A tyrosine on a beta strand, flanked by a leucine and a glycine, is the landmark of this binding site. It belongs to a VOC domain-containing protein from Gammaproteobacteria, and facing it is a helical minibinder of 76 residues. All structures and outcomes here are computed predictions, and real binding may differ.

Target: MKLAAIRIPCQNLKDAQAFYVDKLGLNPAFGSPSEGFVGMQLQNVQLILEPQEQGEFECGRYLGFSLAVEDINTFYSEACARGVLFSNKPEKQSWGGIMTHMYDNSGNIFSVIEV

Starting binder: QSKEEQIAELRQQYQSEIFQIRSDFGDQVNALQEMAEAGDQDEAKRLAAEALKEFNQRQAEARQRYMQQVAEVLAQ

Backbone model:
């Protein structure tokens, strides 16, 4: 058993694709806004942008996953320069890791950790 | 109108209110990201922190109102 994909609700797929591709530097792998989904491949896991759906798949929540980066301070500084919003600077946690939280363009929130 | 029907209407109103609160928050975040991209990153960060705090408070208030309204129906 392996994690195959994580679905991300979006207010606007074209704007979400621009956020994840242009601001975060992810590569689209399949789909398009006109097809109603945009897939990006991160190693073994797909991130799939889909339209939000009232009552079932809404934006504006914690998405319950973490993105791992190698140099979180450089990642943070470069993302901020491109207009990405974070809750705070990367901070050392009691468990020893370094973490922050990122907003996407639809008001979703997920964590970013240094590995 | 039965208690069950009254509660179903309250639930629908609550769900619609939460959706609007989340939609408003997404619009705010998108606008603040445009502000940060235009060069005012520190102001955008401050406003985003305030928006998140208000967003959490609006959701909590909506949920508490819904729970109170349901309790009032059940007490009839």
């Amino acid at each position: 058993m392996k994690l195959a994909a994580i679905r991300i609700p979006c207010q606007n797929l074209k704007d979400a694709q621009a956020f994840y591709v242009d601001k975060l530097g992810l590569n689209p792998a399949f789909g398009s806004p006109s097809e109603g989904f945009v897939g990006m491949q991160l190693q073994n896991v797909q991130l799939i942008l889909e339209p939000q759906e009232q009552g079932e798949f809404e934006c504006g929540r914690y998405l319950g996953f973490s993105l791992a980066v190698e140099d979180i301070n450089t990642f943070y500084s470069e993302a901020c320069a491109r207009g990405v919003l974070f809750s705070n600077k990367p901070e050392k946690q009691s468990w020893g890791g370094i973490m922050t939280h990122m907003y996407d363009n639809s008001g979703n929130i997920f964590s970013v950790i240094e590995v | 109108q039965s208690k069950e029907e009254q509660i179903a209407e309250l639930r629908q109103q609550y769900q619609s209110e939460i959706f609007q609160i989340r939609s408003d928050f997404g619009d705010q975040v998108n606008a603040l990201q445009e502000m940060a991209e235009a060069g005012d990153q520190d102001e955008a960060k401050r406003l985003a922190a305030e928006a998140l705090k208000e967003f959490n408070q609006r959701q909590a208030e909506a949920r508490q109102r819904y729970m109170q309204q349901v309790a009032e129906v059940l007490a009839q």

The tyrosine is the target's Tyr103, and its neighbors are Leu85 and Gly107. The binder's first helix lies across them, reaching the target's Glu58 on one side and Lys23 on the other, while its second helix runs from the target's Cys80 to Gly60. Every mutation is in the binder, and each mutant is built on the running best, initially the starting design.

We begin with F19V+E37Q+A48P. The binder's Phe19 rests on the target's Gln52, Gln54 and Glu58, its Glu37 forms a salt bridge with target Lys23, and its Ala48 grazes Leu85. Predicted binding is sharply reduced, and no reliable complex emerges. Valine covers less than a phenyl ring, and proline probably disrupts the second helix.

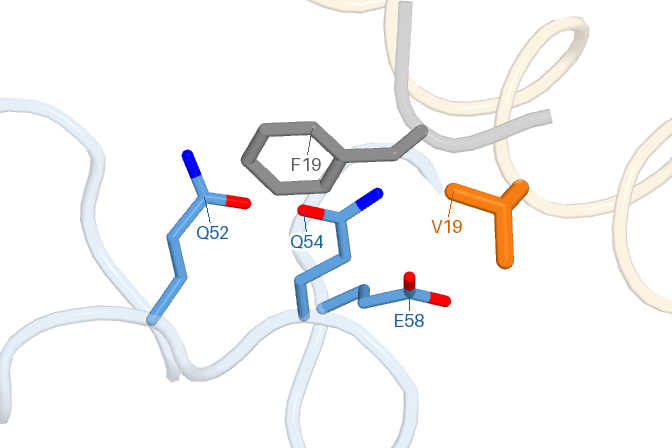
F19V beside target Gln52, Gln54 and Glu58, with the old side chain gray, the new one orange and target residues blue. In every panel, a dashed line is a polar contact in that particular model; the text follows the consensus of the predictions, so the two can differ.

In D27Y+V29S+A36N, the binder's Asp27 starts at the fringe of target Gln11, Val29 against Tyr103 and Gly107, and Ala36 against Gly83. Predicted affinity decreases, and the binder's position becomes uncertain. Serine and asparagine may be too polar for these close-fitting spots.

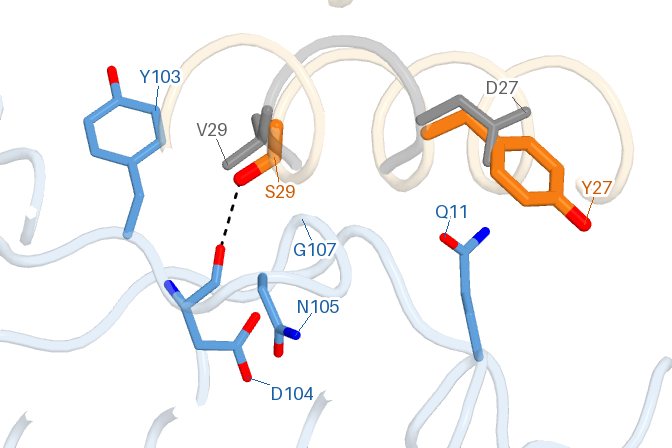
V29S and D27Y near target Gln11, Tyr103 and Gly107.

V29N+A36G revisits the binder residues lying on the target's Tyr103, Gly107 and Gly83. Predicted affinity decreases steeply, with no dependable docking. An amide is likely a poor substitute for valine's methyl groups, and glycine tends to loosen a helix.

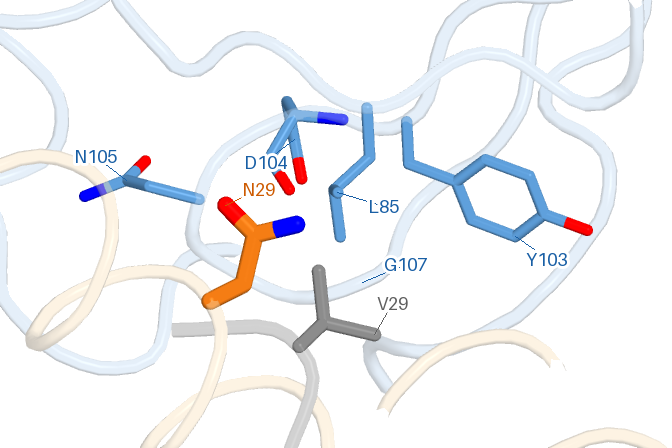
V29N among target Leu85, Tyr103 and Gly107.

F19L+N30F+K45L replaces the ring on target Gln52, Gln54 and Glu58, an asparagine just reaching Asn105, and a lysine skimming Tyr76, Cys80 and Leu85. Predicted binding is greatly reduced. No trustworthy structure shows why, though leucine may not reproduce the ring's broad, flat face.

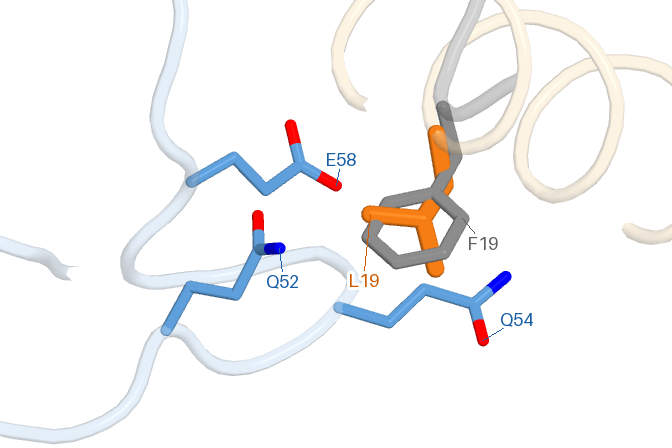
F19L beside target Gln52, Gln54 and Glu58.

Next comes G26N+A48T. The binder's Gly26 lies close to the target's Gln11 and Asn105 through Gly107, and its Ala48 is near Leu85. The result is a large decrease in predicted affinity and no settled binding mode. There may be no room for a side chain at position 26.

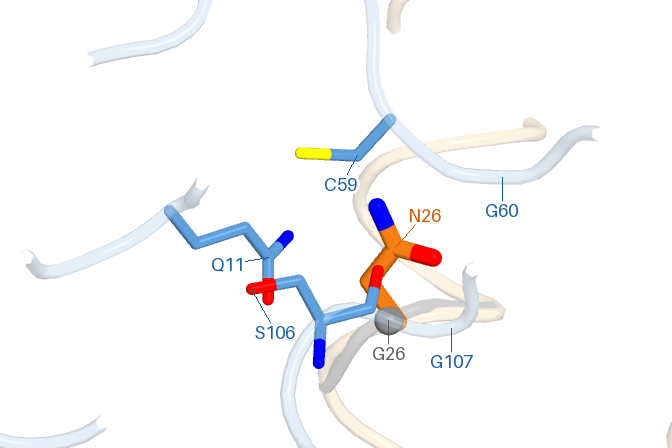
G26N, laid onto the earlier design's pose, near target Gln11, Ser106 and Gly107.

G26S+V29H+Q41L alters that glycine, the valine on target Tyr103, and a glutamine hydrogen-bonded to the backbone of target Cys80. Again predicted binding is heavily reduced, and the binder cannot be placed with confidence. Crowding at the middle of the first helix is a plausible cause.

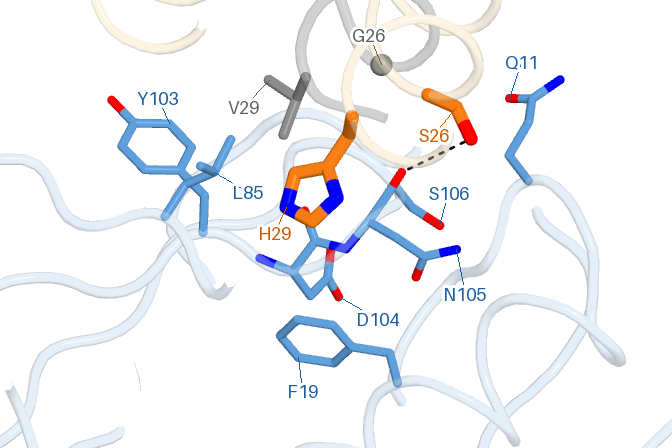
V29H and G26S near target Gln11, Tyr103 and Ser106.

In S23N+N30K, the binder's Ser23 has a backbone hydrogen bond to target Gln11, while Asn30 only brushes Asn105. Predicted binding is greatly improved, making this the running best. Asn23 keeps the backbone bond and adds hydrogen bonds to the target's Gln11 and Gln52. Lys30 lies against target Asp15 in a salt bridge, and the binder's Gln33 gains contact with Asn105. Both longer side chains seem to reach previously unused polar partners, so the credit cannot be divided.

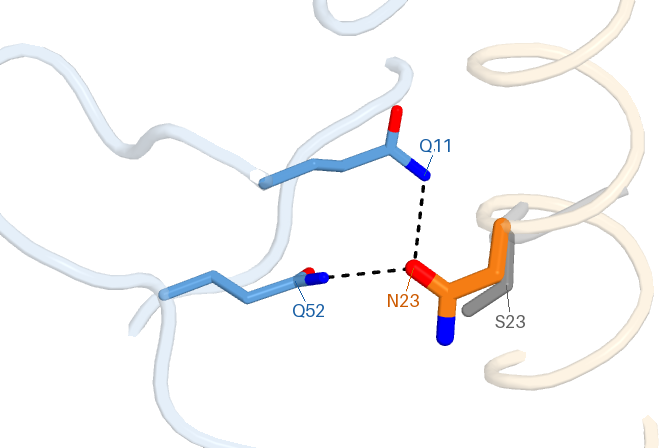
S23N with target Gln11 and Gln52.

F19N+D27L changes the ring on target Gln52, Gln54 and Glu58 and the aspartate near Gln11. Predicted affinity decreases markedly, leaving no credible complex. Like valine and leucine, asparagine may offer too little surface at position 19.

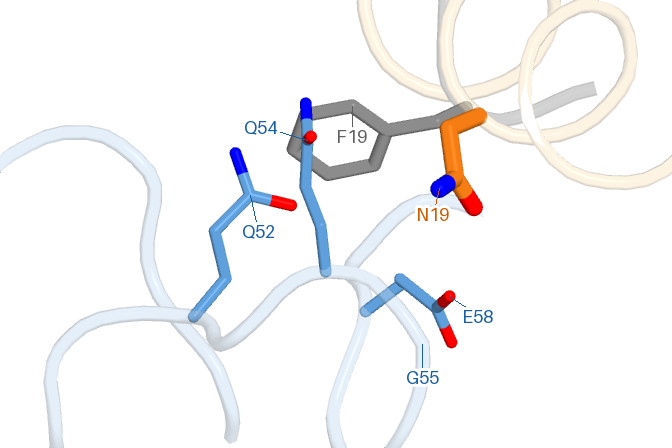
F19N beside target Gln52, Gln54 and Glu58.

L32V+E37S+F55Y involves a leucine at the edge of target Leu85, the glutamate paired with Lys23, and a phenylalanine resting on Gly60. Predicted binding is strongly reduced. Yet Val32 now presses on Leu85, Ser37 hydrogen-bonds to Lys23 and the Arg82 backbone, and Tyr55 bonds to the Gly60 backbone. The lost charge pair or the added hydroxyl at 55 could matter, but the contacts do not settle it.

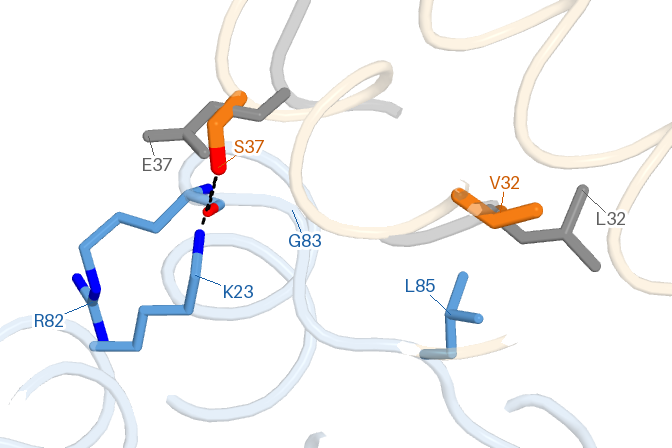
E37S and L32V near target Lys23, Arg82 and Leu85.

R22D+G26Q+V29M changes binder Gly26, Val29 on target Tyr103, and Arg22, which forms a salt bridge with target Glu58 and lies along Cys59, Gly60 and the like-charged Arg61. Predicted affinity decreases drastically, and no convincing arrangement is found. Aspartate would likely repel Glu58, and the other new side chains may crowd the interface.

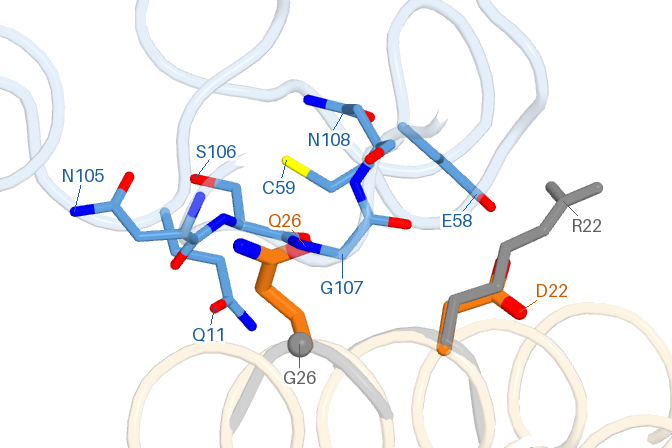
R22D and G26Q, laid onto the earlier design's pose, near target Gln11, Glu58 and Gly107.

For N23Q+F25Y+K45V, the old residues are the asparagine bonded to target Gln11 and Gln52, a phenylalanine on Tyr103 and Gly107, and the lysine near Leu85. Predicted binding is much reduced. Gln23 keeps both partners but loses the backbone bond, Tyr25 leaves Tyr103, and Val45 makes only glancing contact. The binder's Arg22 and Lys30 also lose packing, suggesting that small changes in shape unseat the helix.

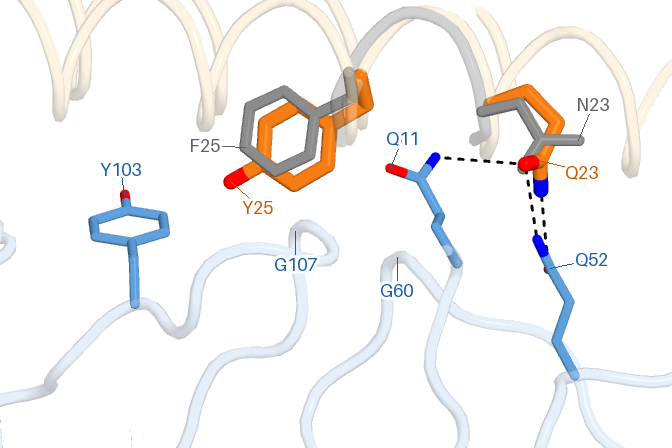
N23Q and F25Y with target Gln11, Gln52, Tyr103 and Gly107.

R22A+F55Y swaps the arginine paired with target Glu58 and the ring on Gly60. A large decrease in predicted affinity follows. Ala22 hardly reaches the target, and binder Lys30 no longer packs against Asp15. Tyr55's bond to the Gly60 backbone and a few new contacts elsewhere apparently cannot offset the missing salt bridge, though the tyrosine itself remains a suspect.

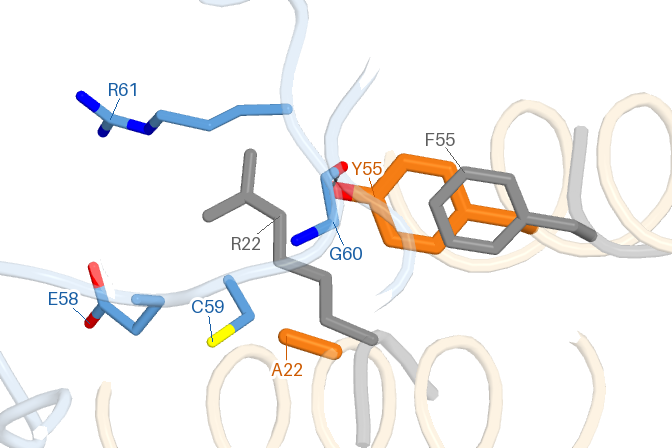
R22A and F55Y beside target Glu58 through Arg61.

F25Y+D27E+V29F enlarges the binder's Phe25 and Val29, both on target Tyr103 and Gly107, and its Asp27 near Gln11. Predicted binding is severely reduced, with no reliable placement. The patch probably cannot accommodate the added bulk.

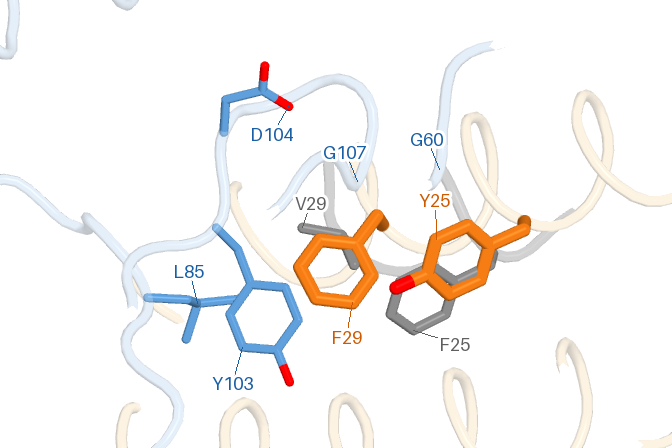
V29F and F25Y near target Tyr103 and Gly107.

In S16A+Q41V+K45M, the binder's Ser16 grazes target Gln54, Gln41 bonds to the Cys80 backbone, and Lys45 sits loosely by Tyr76, Cys80 and Leu85. Predicted affinity increases, and the mutant becomes the running best. Ala16 and Val41 touch the target only lightly, but Met45 settles against Phe86 and Asn88. Binder Ala48 now meets Tyr103, and Asp27 bonds to Gln11. A flexible, uncharged side chain at 45 may let the second helix sit closer.

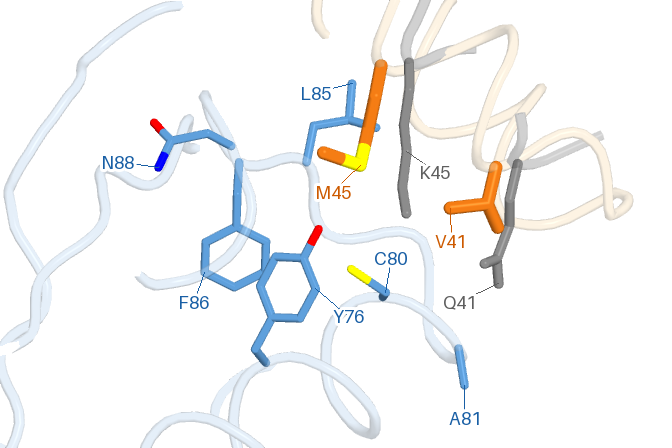
K45M and Q41V near target Cys80, Phe86 and Asn88.

Q20S+D24E+F55S changes two residues with no lasting target contact, plus the ring on target Gly60. Predicted binding is improved, and all three mutations carry forward. None of the new side chains holds a steady contact. Instead, the binder's Arg22 and Phe25 close onto Gly60, with Arg22 leaving Cys59. Removing the ring may free that space, which would also fit the poor showing of both Tyr55 mutants.

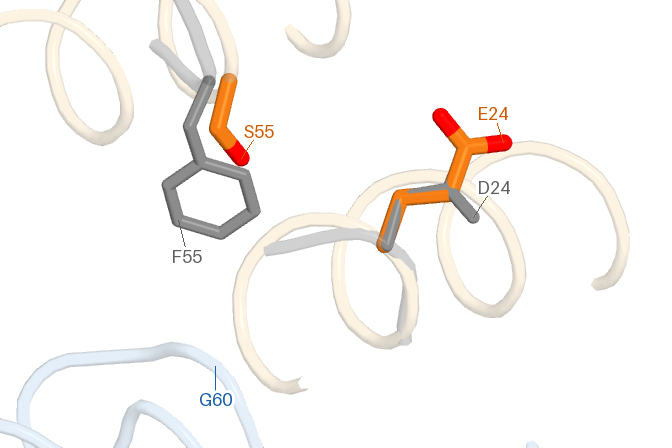
F55S and D24E, with target Gly60.

E37Q+A44R+M45Y replaces the partner of target Lys23, an alanine near Leu85, and the methionine on Phe86 and Asn88. This time predicted affinity decreases. Arg44 lies against Leu85, and Tyr45 keeps methionine's partners while adding Leu85 and a hydrogen bond to Tyr76, but Gln37 loses hold of the target. The extra contacts may not repay the added bulk and the lost salt bridge.

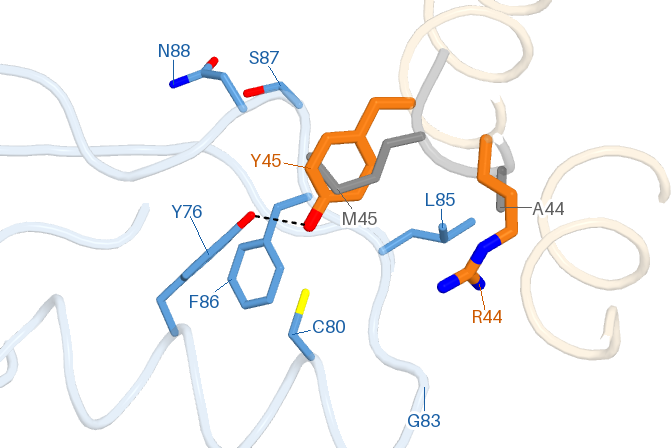
M45Y and A44R near target Tyr76, Leu85, Phe86 and Asn88.

V29I+Q33M+E37Q changes the valine on target Tyr103 and Gly107, the partner of Lys23, and a glutamine that touches Leu85 and Asn105 and bonds to the Asp104 backbone. Predicted binding is essentially unchanged, so the running best stands. Ile29 keeps valine's contacts, Met33 trades the hydrogen bond for wider packing that includes the target's Phe19 and Tyr103, and Gln37 only skims Lys23. Nonpolar gains may balance polar losses.

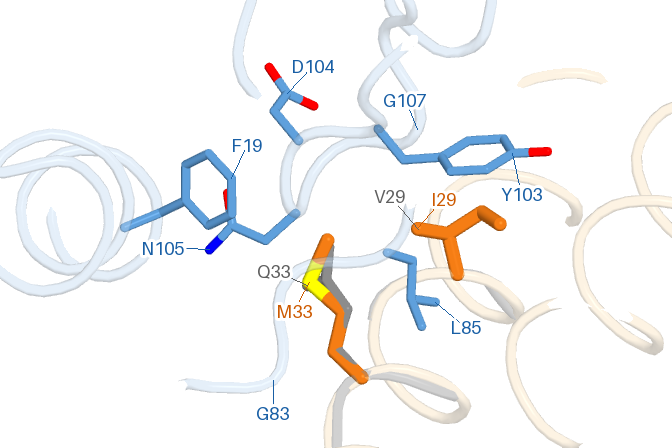
Q33M and V29I among target Phe19, Leu85, Tyr103 and Asp104.

The best design overall carries S16A+Q20S+S23N+D24E+N30K+Q41V+K45M+F55S. Its predicted binding is greatly improved over the start, and its interface is modelled with confidence.

Final binder: QSKEEQIAELRQQYQAEIFSIRNEFGDQVKALQEMAEAGDVDEAMRLAAEALKESNQRQAEARQRYMQQVAEVLAQ

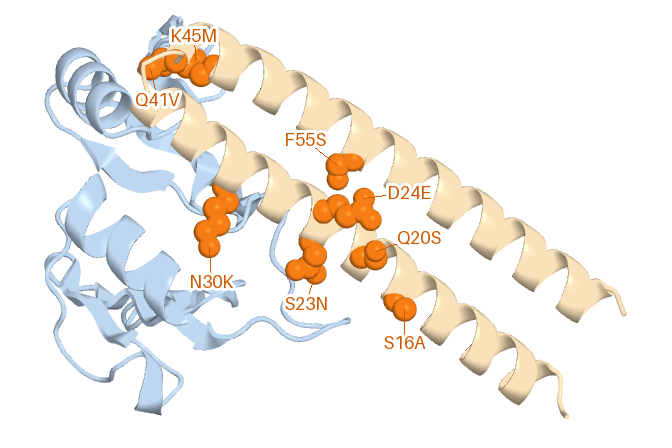
The final complex, with the target pale blue, the binder pale orange and side chains that differ from the start as orange spheres.

Since the mutations came in groups, the lessons for single positions are inferences. The predictions favor a snug nonpolar center on the target's Tyr103 and Gly107: phenylalanine at binder position 25, valine or isoleucine at 29, and glycine at 26. Nearby, glutamine or methionine at 33 covers target Leu85, and alanines at 36 and 48 fit against Gly83 and Tyr103.

Around that center, they favor binder Phe19 across target Gln52, Gln54 and Glu58, Asn23 bonded to Gln11 and Gln52, and complementary charges: binder Arg22 for target Glu58, Lys30 for Asp15 and, less strictly, Glu37 for Lys23. On the second helix, they favor methionine at 45 against target Phe86 and Asn88, and a small residue at 55.

The changes to avoid are shrinking the binder's Phe19, giving up Arg22, adding a side chain at 26, putting polar or much larger residues at 29, placing tyrosine at 25 or 55, and introducing proline into a helix.